User: A glutamate in a proline-rich loop stands out at this site on a carboxypeptidase regulatory-like domain-containing protein from Thermoactinomyces.

The target: MMKWKCGFTILLFTLCFPLFFGCEKTPDAGPVSKVKVTGTVTDENHSPVSGALVVPKPKEDVSGPVPEIARYTDENGRFTWYVPAGSYEFVIEKEGYKPRRLPVQSKDAGKPVHLNVILEKE

The starting antibody Fv: VH: EVQLQQSGPELVKPGASVKMSCKASGYTLPGVQWHWVKQKPGQGLEWIGFIYPGIDDAKYNEKFKGKATLTSDKSSSTAYMELSSLTSKDSAVYYCARLNPPINGLEYWGQGTTLTVSS VL: DVLMTQTPLSLPVSLGDQASISCRSSQSLLDDEGDNYLEWYLQKPGQSPKLLIYKASNRASGVPDRFSGSGSGTDFTLKISRVEAEDLGVYYCFQGLRLPLTFGGGTKLEIK

Predicted complex (target, then binder):
Amino acid sequence: MMKWKCGFTILLFTLCFPLFFGCEKTPDAGPVSKVKVTGTVTDENHSPVSGALVVPKPKEDVSGPVPEIARYTDENGRFTWYVPAGSYEFVIEKEGYKPRRLPVQSKDAGKPVHLNVILEKE
Amino acid sequence: EVQLQQSGPELVKPGASVKMSCKASGYTLPGVQWHWVKQKPGQGLEWIGFIYPGIDDAKYNEKFKGKATLTSDKSSSTAYMELSSLTSKDSAVYYCARLNPPINGLEYWGQGTTLTVSS
Amino acid sequence: DVLMTQTPLSLPVSLGDQASISCRSSQSLLDDEGDNYLEWYLQKPGQSPKLLIYKASNRASGVPDRFSGSGSGTDFTLKISRVEAEDLGVYYCFQGLRLPLTFGGGTKLEIK
Repeated sequence: MMKWKCGFTILLFTLCFPLFFGCEKTPDAGPVSKVKVTGTVTDENHSPVSGALVVPKPKEDVSGPVPEIARYTDENGRFTWYVPAGSYEFVIEKEGYKPRRLPVQSKDAGKPVHLNVILEKE
Repeated sequence: EVQLQQSGPELVKPGASVKMSCKASGYTLPGVQWHWVKQKPGQGLEWIGFIYPGIDDAKYNEKFKGKATLTSDKSSSTAYMELSSLTSKDSAVYYCARLNPPINGLEYWGQGTTLTVSS
Repeated sequence: DVLMTQTPLSLPVSLGDQASISCRSSQSLLDDEGDNYLEWYLQKPGQSPKLLIYKASNRASGVPDRFSGSGSGTDFTLKISRVEAEDLGVYYCFQGLRLPLTFGGGTKLEIK
């Protein structure tokens, strides 16, 4: 996505060239590069935990917006998040289990991160 | 069906604080967002914030940071909002609403709590 | 902040007319998995808001099929194919993707 940026360009270093008003197309502030974070949430018996809340809490080094949507694990205990590159504390919570808080550092948009999470009963 | 019952109307003087409640009954899904919404008389809806009661994590509209404090009590299935340093600009109906996770939408709403701040 | 602009502000209709309400967001509401986090609510006089449409085009439980939502990204439309008296009130669009979450300014659907 590109936005047009228009301005006056004055070429004062050259002989007798006229002033002209020019436009150059600058890239829009497009989507921030996102890192795919996937994971599997299981109980202590390695059975999938479905309906577990997964919240990415960004640290100060994250420059792009993080979606403020609610995401939960599916019937196989799996989740997917797309987040801007940077450091996170991922919080995983399900009623009846101790919450898990995992540091995640997602440096490169081309390198997905995989989390294997085990929830312990309260 | 999830039902949300809010605490009764409040008439308070400027400078006071008020803490209103929103209690869920019926079948509820754990770990869901509880939202709070303001509506001044004859005006539109304004989002205040939400809380995840399972992780006790709250997010606020910057406009309401310092004004509103969201808390919850999982054992009673009750969410709370405290409004501090009240002025006449805080007079409004305040709604609570809960997310329905499968659709990720605010399907369940309380009846509203009317706050009147009068000198 | 994501600005949510609704048009018109007031929509007078006769019963049985089709009604169309527009909502435009200042930023895309499309997430990375292709869902639009745009919702429509109806608030009847003296009542709490009621969810009509979630993820731009899906009717909530119990919502009649005369209501339909469409659009993607930044431009969204709510249509009512045949307005009934129970449809009167104020309609709000809402984005649930980016903090702060924001409502549109509302569209009052009323009888001519």

How do they meet?

Reply: That glutamate, Glu68, pairs with VH Lys59 and the backbone of VL Leu97. Residues without VH or VL belong to the target, and numbering is sequential along each chain. All structures and outcomes here come from computation, not experiment.

User: What does VH P101M + VL G96I + VL L97M do in the first round?

Reply: It is predicted to destabilize the complex greatly. Originally VH Pro101 rests on Tyr72, VL Gly96 grazes Glu68 and Ile69, and VL Leu97 bonds to Glu68. The variant has no reliable pose, so crowding is only a guess.

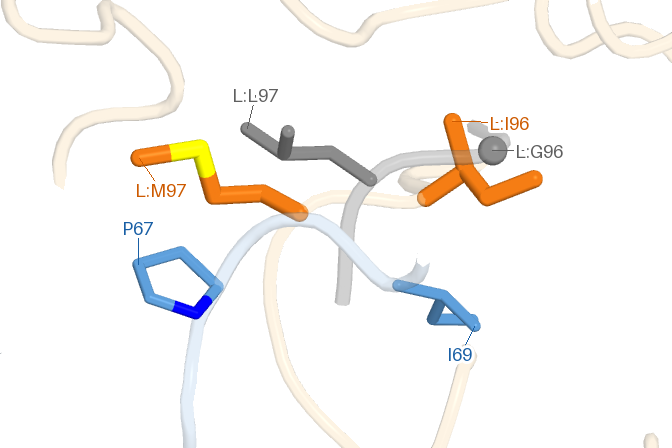
VL L97M and G96I near Pro67 and Ile69, with old side chains gray, new ones orange and target residues blue. Here and below, any dashes link polar atoms that lie close in one sampled model; some don't hold up in repeat predictions, and the text doesn't count them.

User: And VL R98Y?

Reply: The modelled interface improves, making this the reference. Arginine lies against Pro65 alone, whereas tyrosine covers Pro65, Val66 and Pro67. An aromatic ring plausibly suits this nonpolar stretch better than a charge.

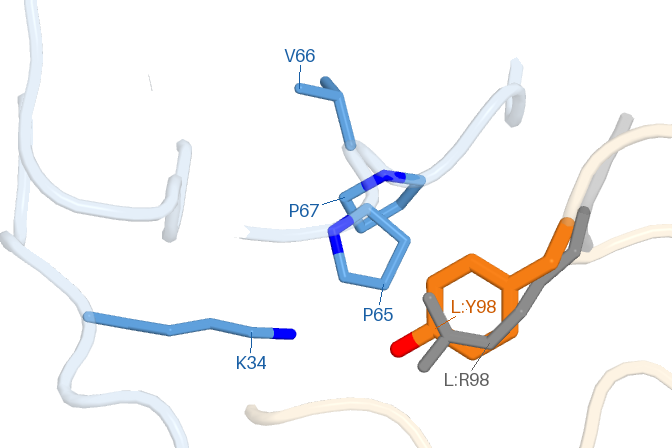
VL R98Y with Lys34, Pro65, Val66 and Pro67.

User: What about VH G31I?

Reply: Predicted binding is about the same, so the reference stays. Isoleucine keeps glycine's backbone hydrogen bond to Tyr72 and adds packing against Leu53, Glu93 and Lys94. However, VH Ile55 shifts from Val55 and Val91 to Leu53, perhaps cancelling the gain.

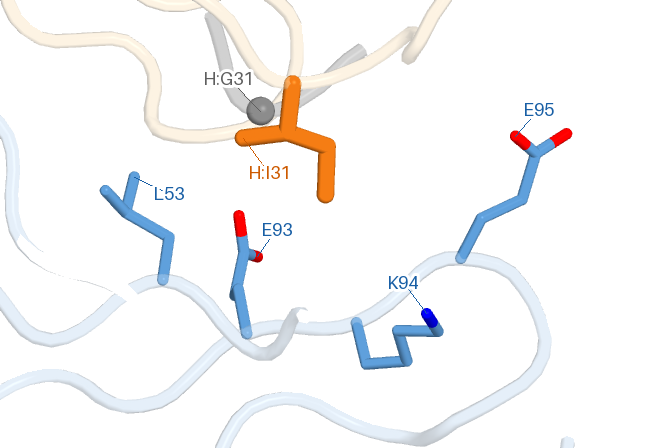
VH G31I with Leu53, Glu93, Lys94 and Glu95.

User: How does VH P30T fare?

Reply: It is computed to be favorable and joins the reference. Both residues touch Glu95, so the contacts offer no explanation.

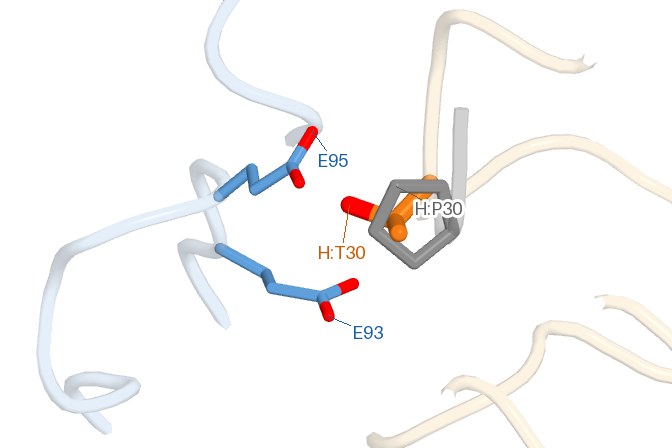
VH P30T with Glu93 and Glu95.

User: What happens with VH V32M + F50R + D56Y?

Reply: The calculation disfavors it. VH Arg50 turns packing against Glu68 into a salt bridge, but VH Lys59 and VH Gln33 lose their bonds to that residue. VH Met32 gives up a faint touch on Tyr72, the VH Gly31 bond there disappears, and VH position 56 still makes no lasting contact. Arginine may displace Glu68's existing partners, though no swap is isolated.

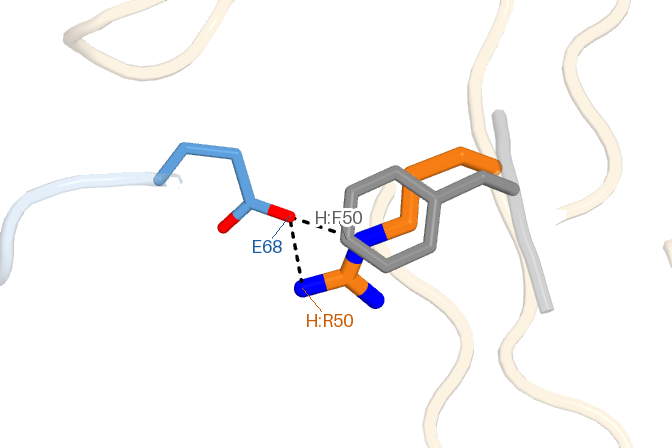
VH F50R with Glu68.

User: And VH P53L?

Reply: This is predicted to bind worse. Neither residue holds the target, yet VH Gln33 and VH Phe50 release Glu68, and VH Ile55 leaves Val91. Proline probably shapes the loop that positions its neighbors.

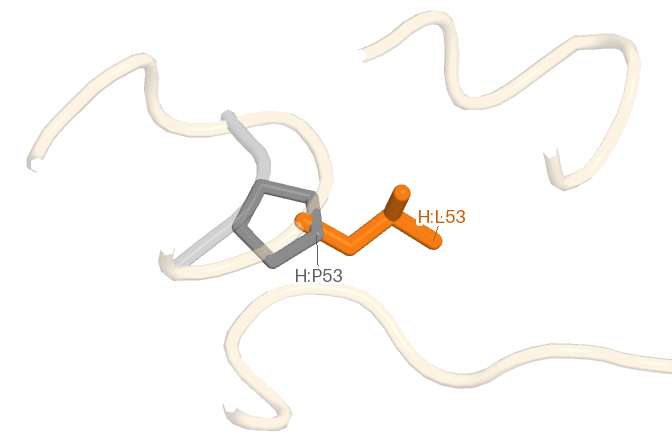
VH P53L, with the old binder overlaid on the new pose and no target residue near enough to draw.

User: What of VH G54R + VH N104S + VL D31N?

Reply: The modelled interface deteriorates sharply. Where glycine only brushes Glu93, VH Arg54 bridges to Glu93 and Glu122 and bonds to the Tyr97 backbone. But VH Ser104 loses asparagine's hydrogen bond to the Ala70 backbone, and neutral VL Asn31 forfeits the Arg71 salt bridge. These losses may outweigh the additions.

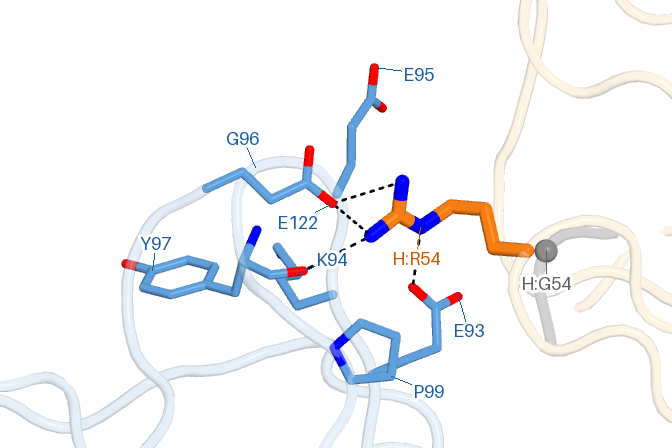
VH G54R with Glu93, Lys94, Glu95, Tyr97 and Glu122.

User: How about VL Y98I?

Reply: It is computed to be strongly unfavorable. Isoleucine loses tyrosine's hold on Pro65 through Pro67, while the VH Lys59 bridge to Glu68 and VL packing on Pro67 and Tyr82 also go. Hydrophobicity alone seems insufficient without the ring's reach and flat face.

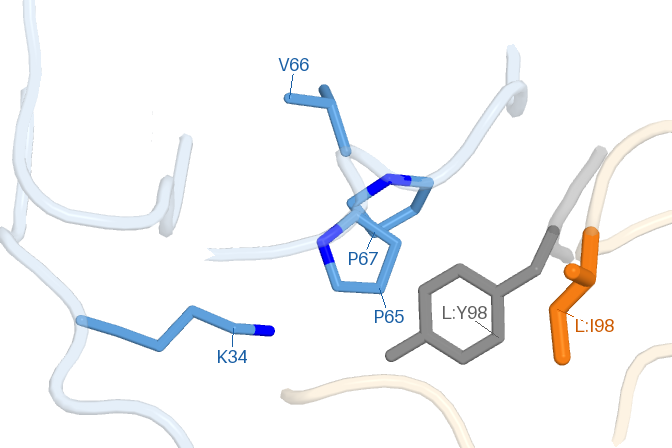
VL Y98I with Lys34, Pro65, Val66 and Pro67.

User: What comes of VH P53V + VH N104G + VL D32Y?

Reply: Predicted binding is far worse. VL Tyr32 still meets Tyr82 but trades the Lys34 salt bridge for packing. VH Gly104 loses the Ala70 bond. VH Val53 makes no steady contact, and the VH Gln33 bond to Glu68 and VH Ile55 contact with Val91 vanish, as with leucine there. The swaps' shares cannot be separated.

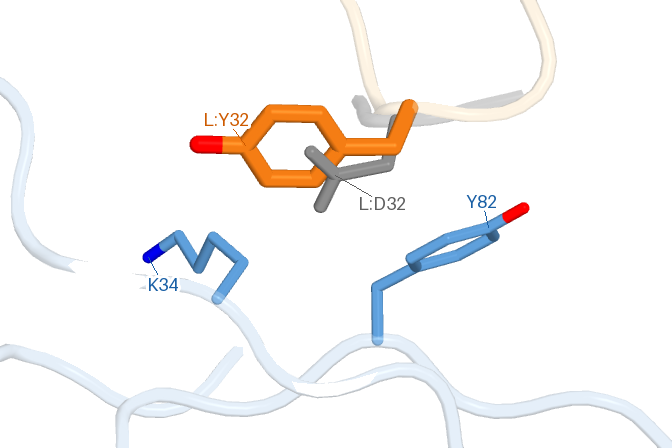
VL D32Y with Lys34 and Tyr82.

User: And VH Y52I + VL D31S + VL Y98H?

Reply: The calculation heavily disfavors it. The swaps replace side chains that cover Leu53 and Val55, pair with Arg71, and lie along Pro65 through Pro67, respectively. No trustworthy pose emerges to show what the new ones do.

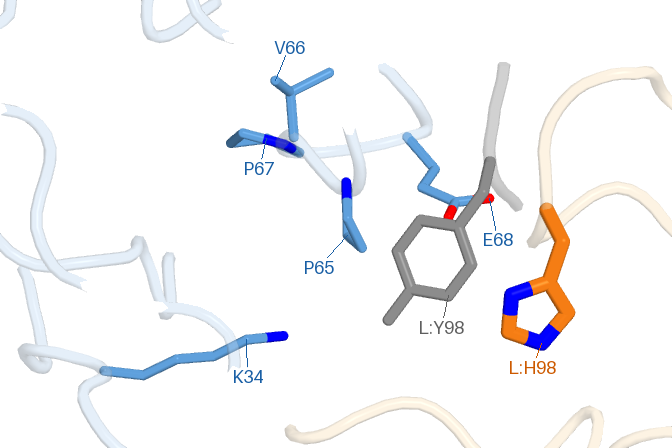
VL Y98H with Lys34 and Pro65 through Glu68.

User: What does VL D32F do?

Reply: The modelled interface is about as good as before, and the swap is not kept. Phenylalanine retains Tyr82 packing but drops the Lys34 salt bridge, suggesting that bridge is replaceable.

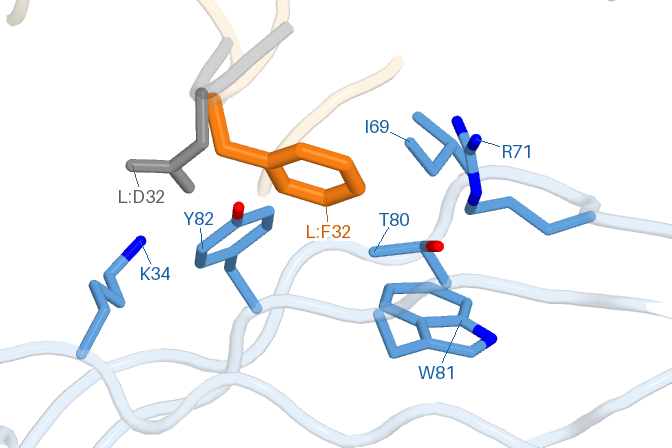
VL D32F with Lys34, Arg71 and Tyr82.

User: What about VH L29P + VH G31N + VL L99G?

Reply: Together they are predicted to stabilize the complex and enter the reference. VH Asn31 keeps the Tyr72 backbone bond, packs against Leu53 and Tyr72, and adds a hydrogen bond to the Gly51 backbone. VH Tyr27 gains a bond to Glu95, and VH Asp57 a bridge to Lys57. VH position 29 stays without steady contact, while VL Gly99 surrenders most of leucine's Glu68 contact. Asparagine's amide may help where isoleucine cannot, but no variant tests it alone.

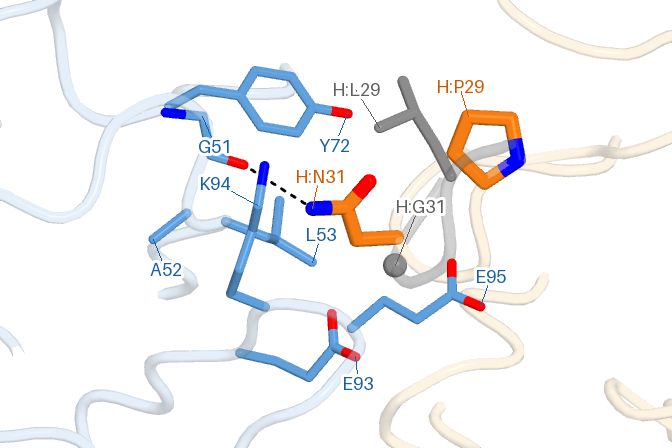
VH G31N and L29P with Gly51, Leu53, Tyr72 and Glu95.

User: And VL E33F?

Reply: It is computed to be roughly neutral, leaving the reference unchanged. Packing spreads from Tyr82 to Arg71 and Thr80, but VL Asp31 loses its Arg71 bridge, possibly an even trade.

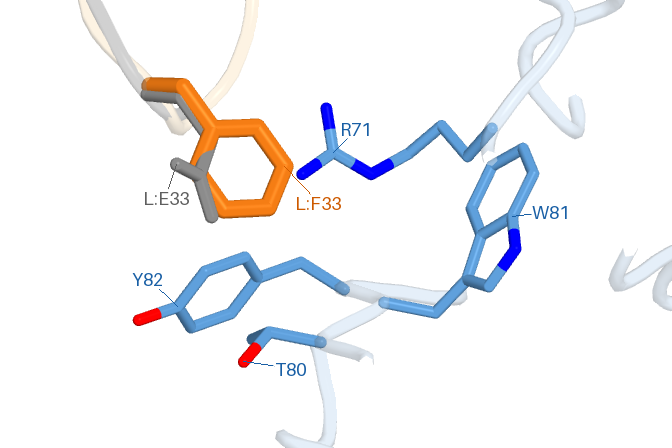
VL E33F with Arg71, Thr80 and Tyr82.

User: How does VL D31S + L97R + Y98R fare?

Reply: It is predicted to bind much worse. VL Ser31 cannot bridge to Arg71. VL Arg97 keeps the Glu68 backbone bond, but both arginines abandon packing on the proline-rich loop and sit near Lys34, where like charges probably repel.

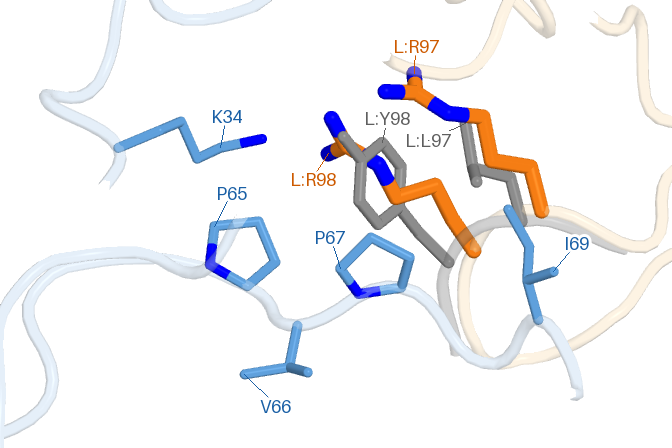
VL L97R and Y98R with Lys34, Pro65, Val66 and Pro67.

User: Which design is best overall, and what does this target want?

Reply: The best carries VH L29P + P30T + G31N and VL R98Y + L99G, and is predicted to bind far better than the start.

Its sequences: VH: EVQLQQSGPELVKPGASVKMSCKASGYTPTNVQWHWVKQKPGQGLEWIGFIYPGIDDAKYNEKFKGKATLTSDKSSSTAYMELSSLTSKDSAVYYCARLNPPINGLEYWGQGTTLTVSS VL: DVLMTQTPLSLPVSLGDQASISCRSSQSLLDDEGDNYLEWYLQKPGQSPKLLIYKASNRASGVPDRFSGSGSGTDFTLKISRVEAEDLGVYYCFQGLYGPLTFGGGTKLEIK

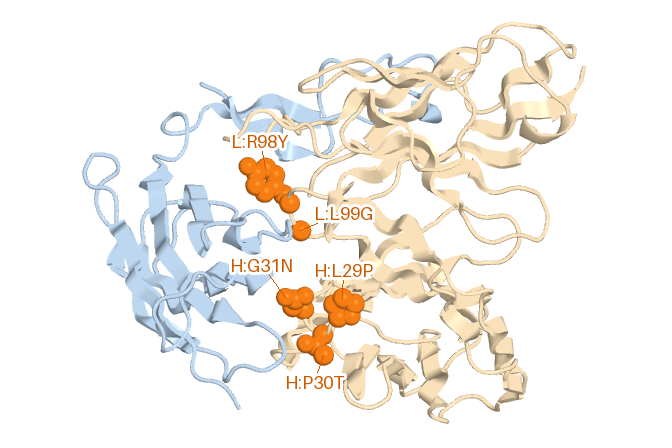
The final complex, target pale blue and binder pale orange, with changed side chains as orange spheres.

The predictions favor tyrosine at VL 98 over Pro65 through Pro67, threonine at VH 30 and proline at VH 53. Less certainly, they favor asparagine at VH 31 and VH 104 for backbone bonds, and aspartate at VL 31 facing Arg71. The best model surrounds Glu68 with VH Gln33, Phe50 and Lys59 and the VL Leu97 backbone, and covers Val55 with nonpolar VH Tyr52 and Ile55. VL 32 and VL 33 each tolerate phenylalanine without gain. The calculations argue against isoleucine at VL 98, positive charge near Lys34, and new contacts that cost Glu68 its partners.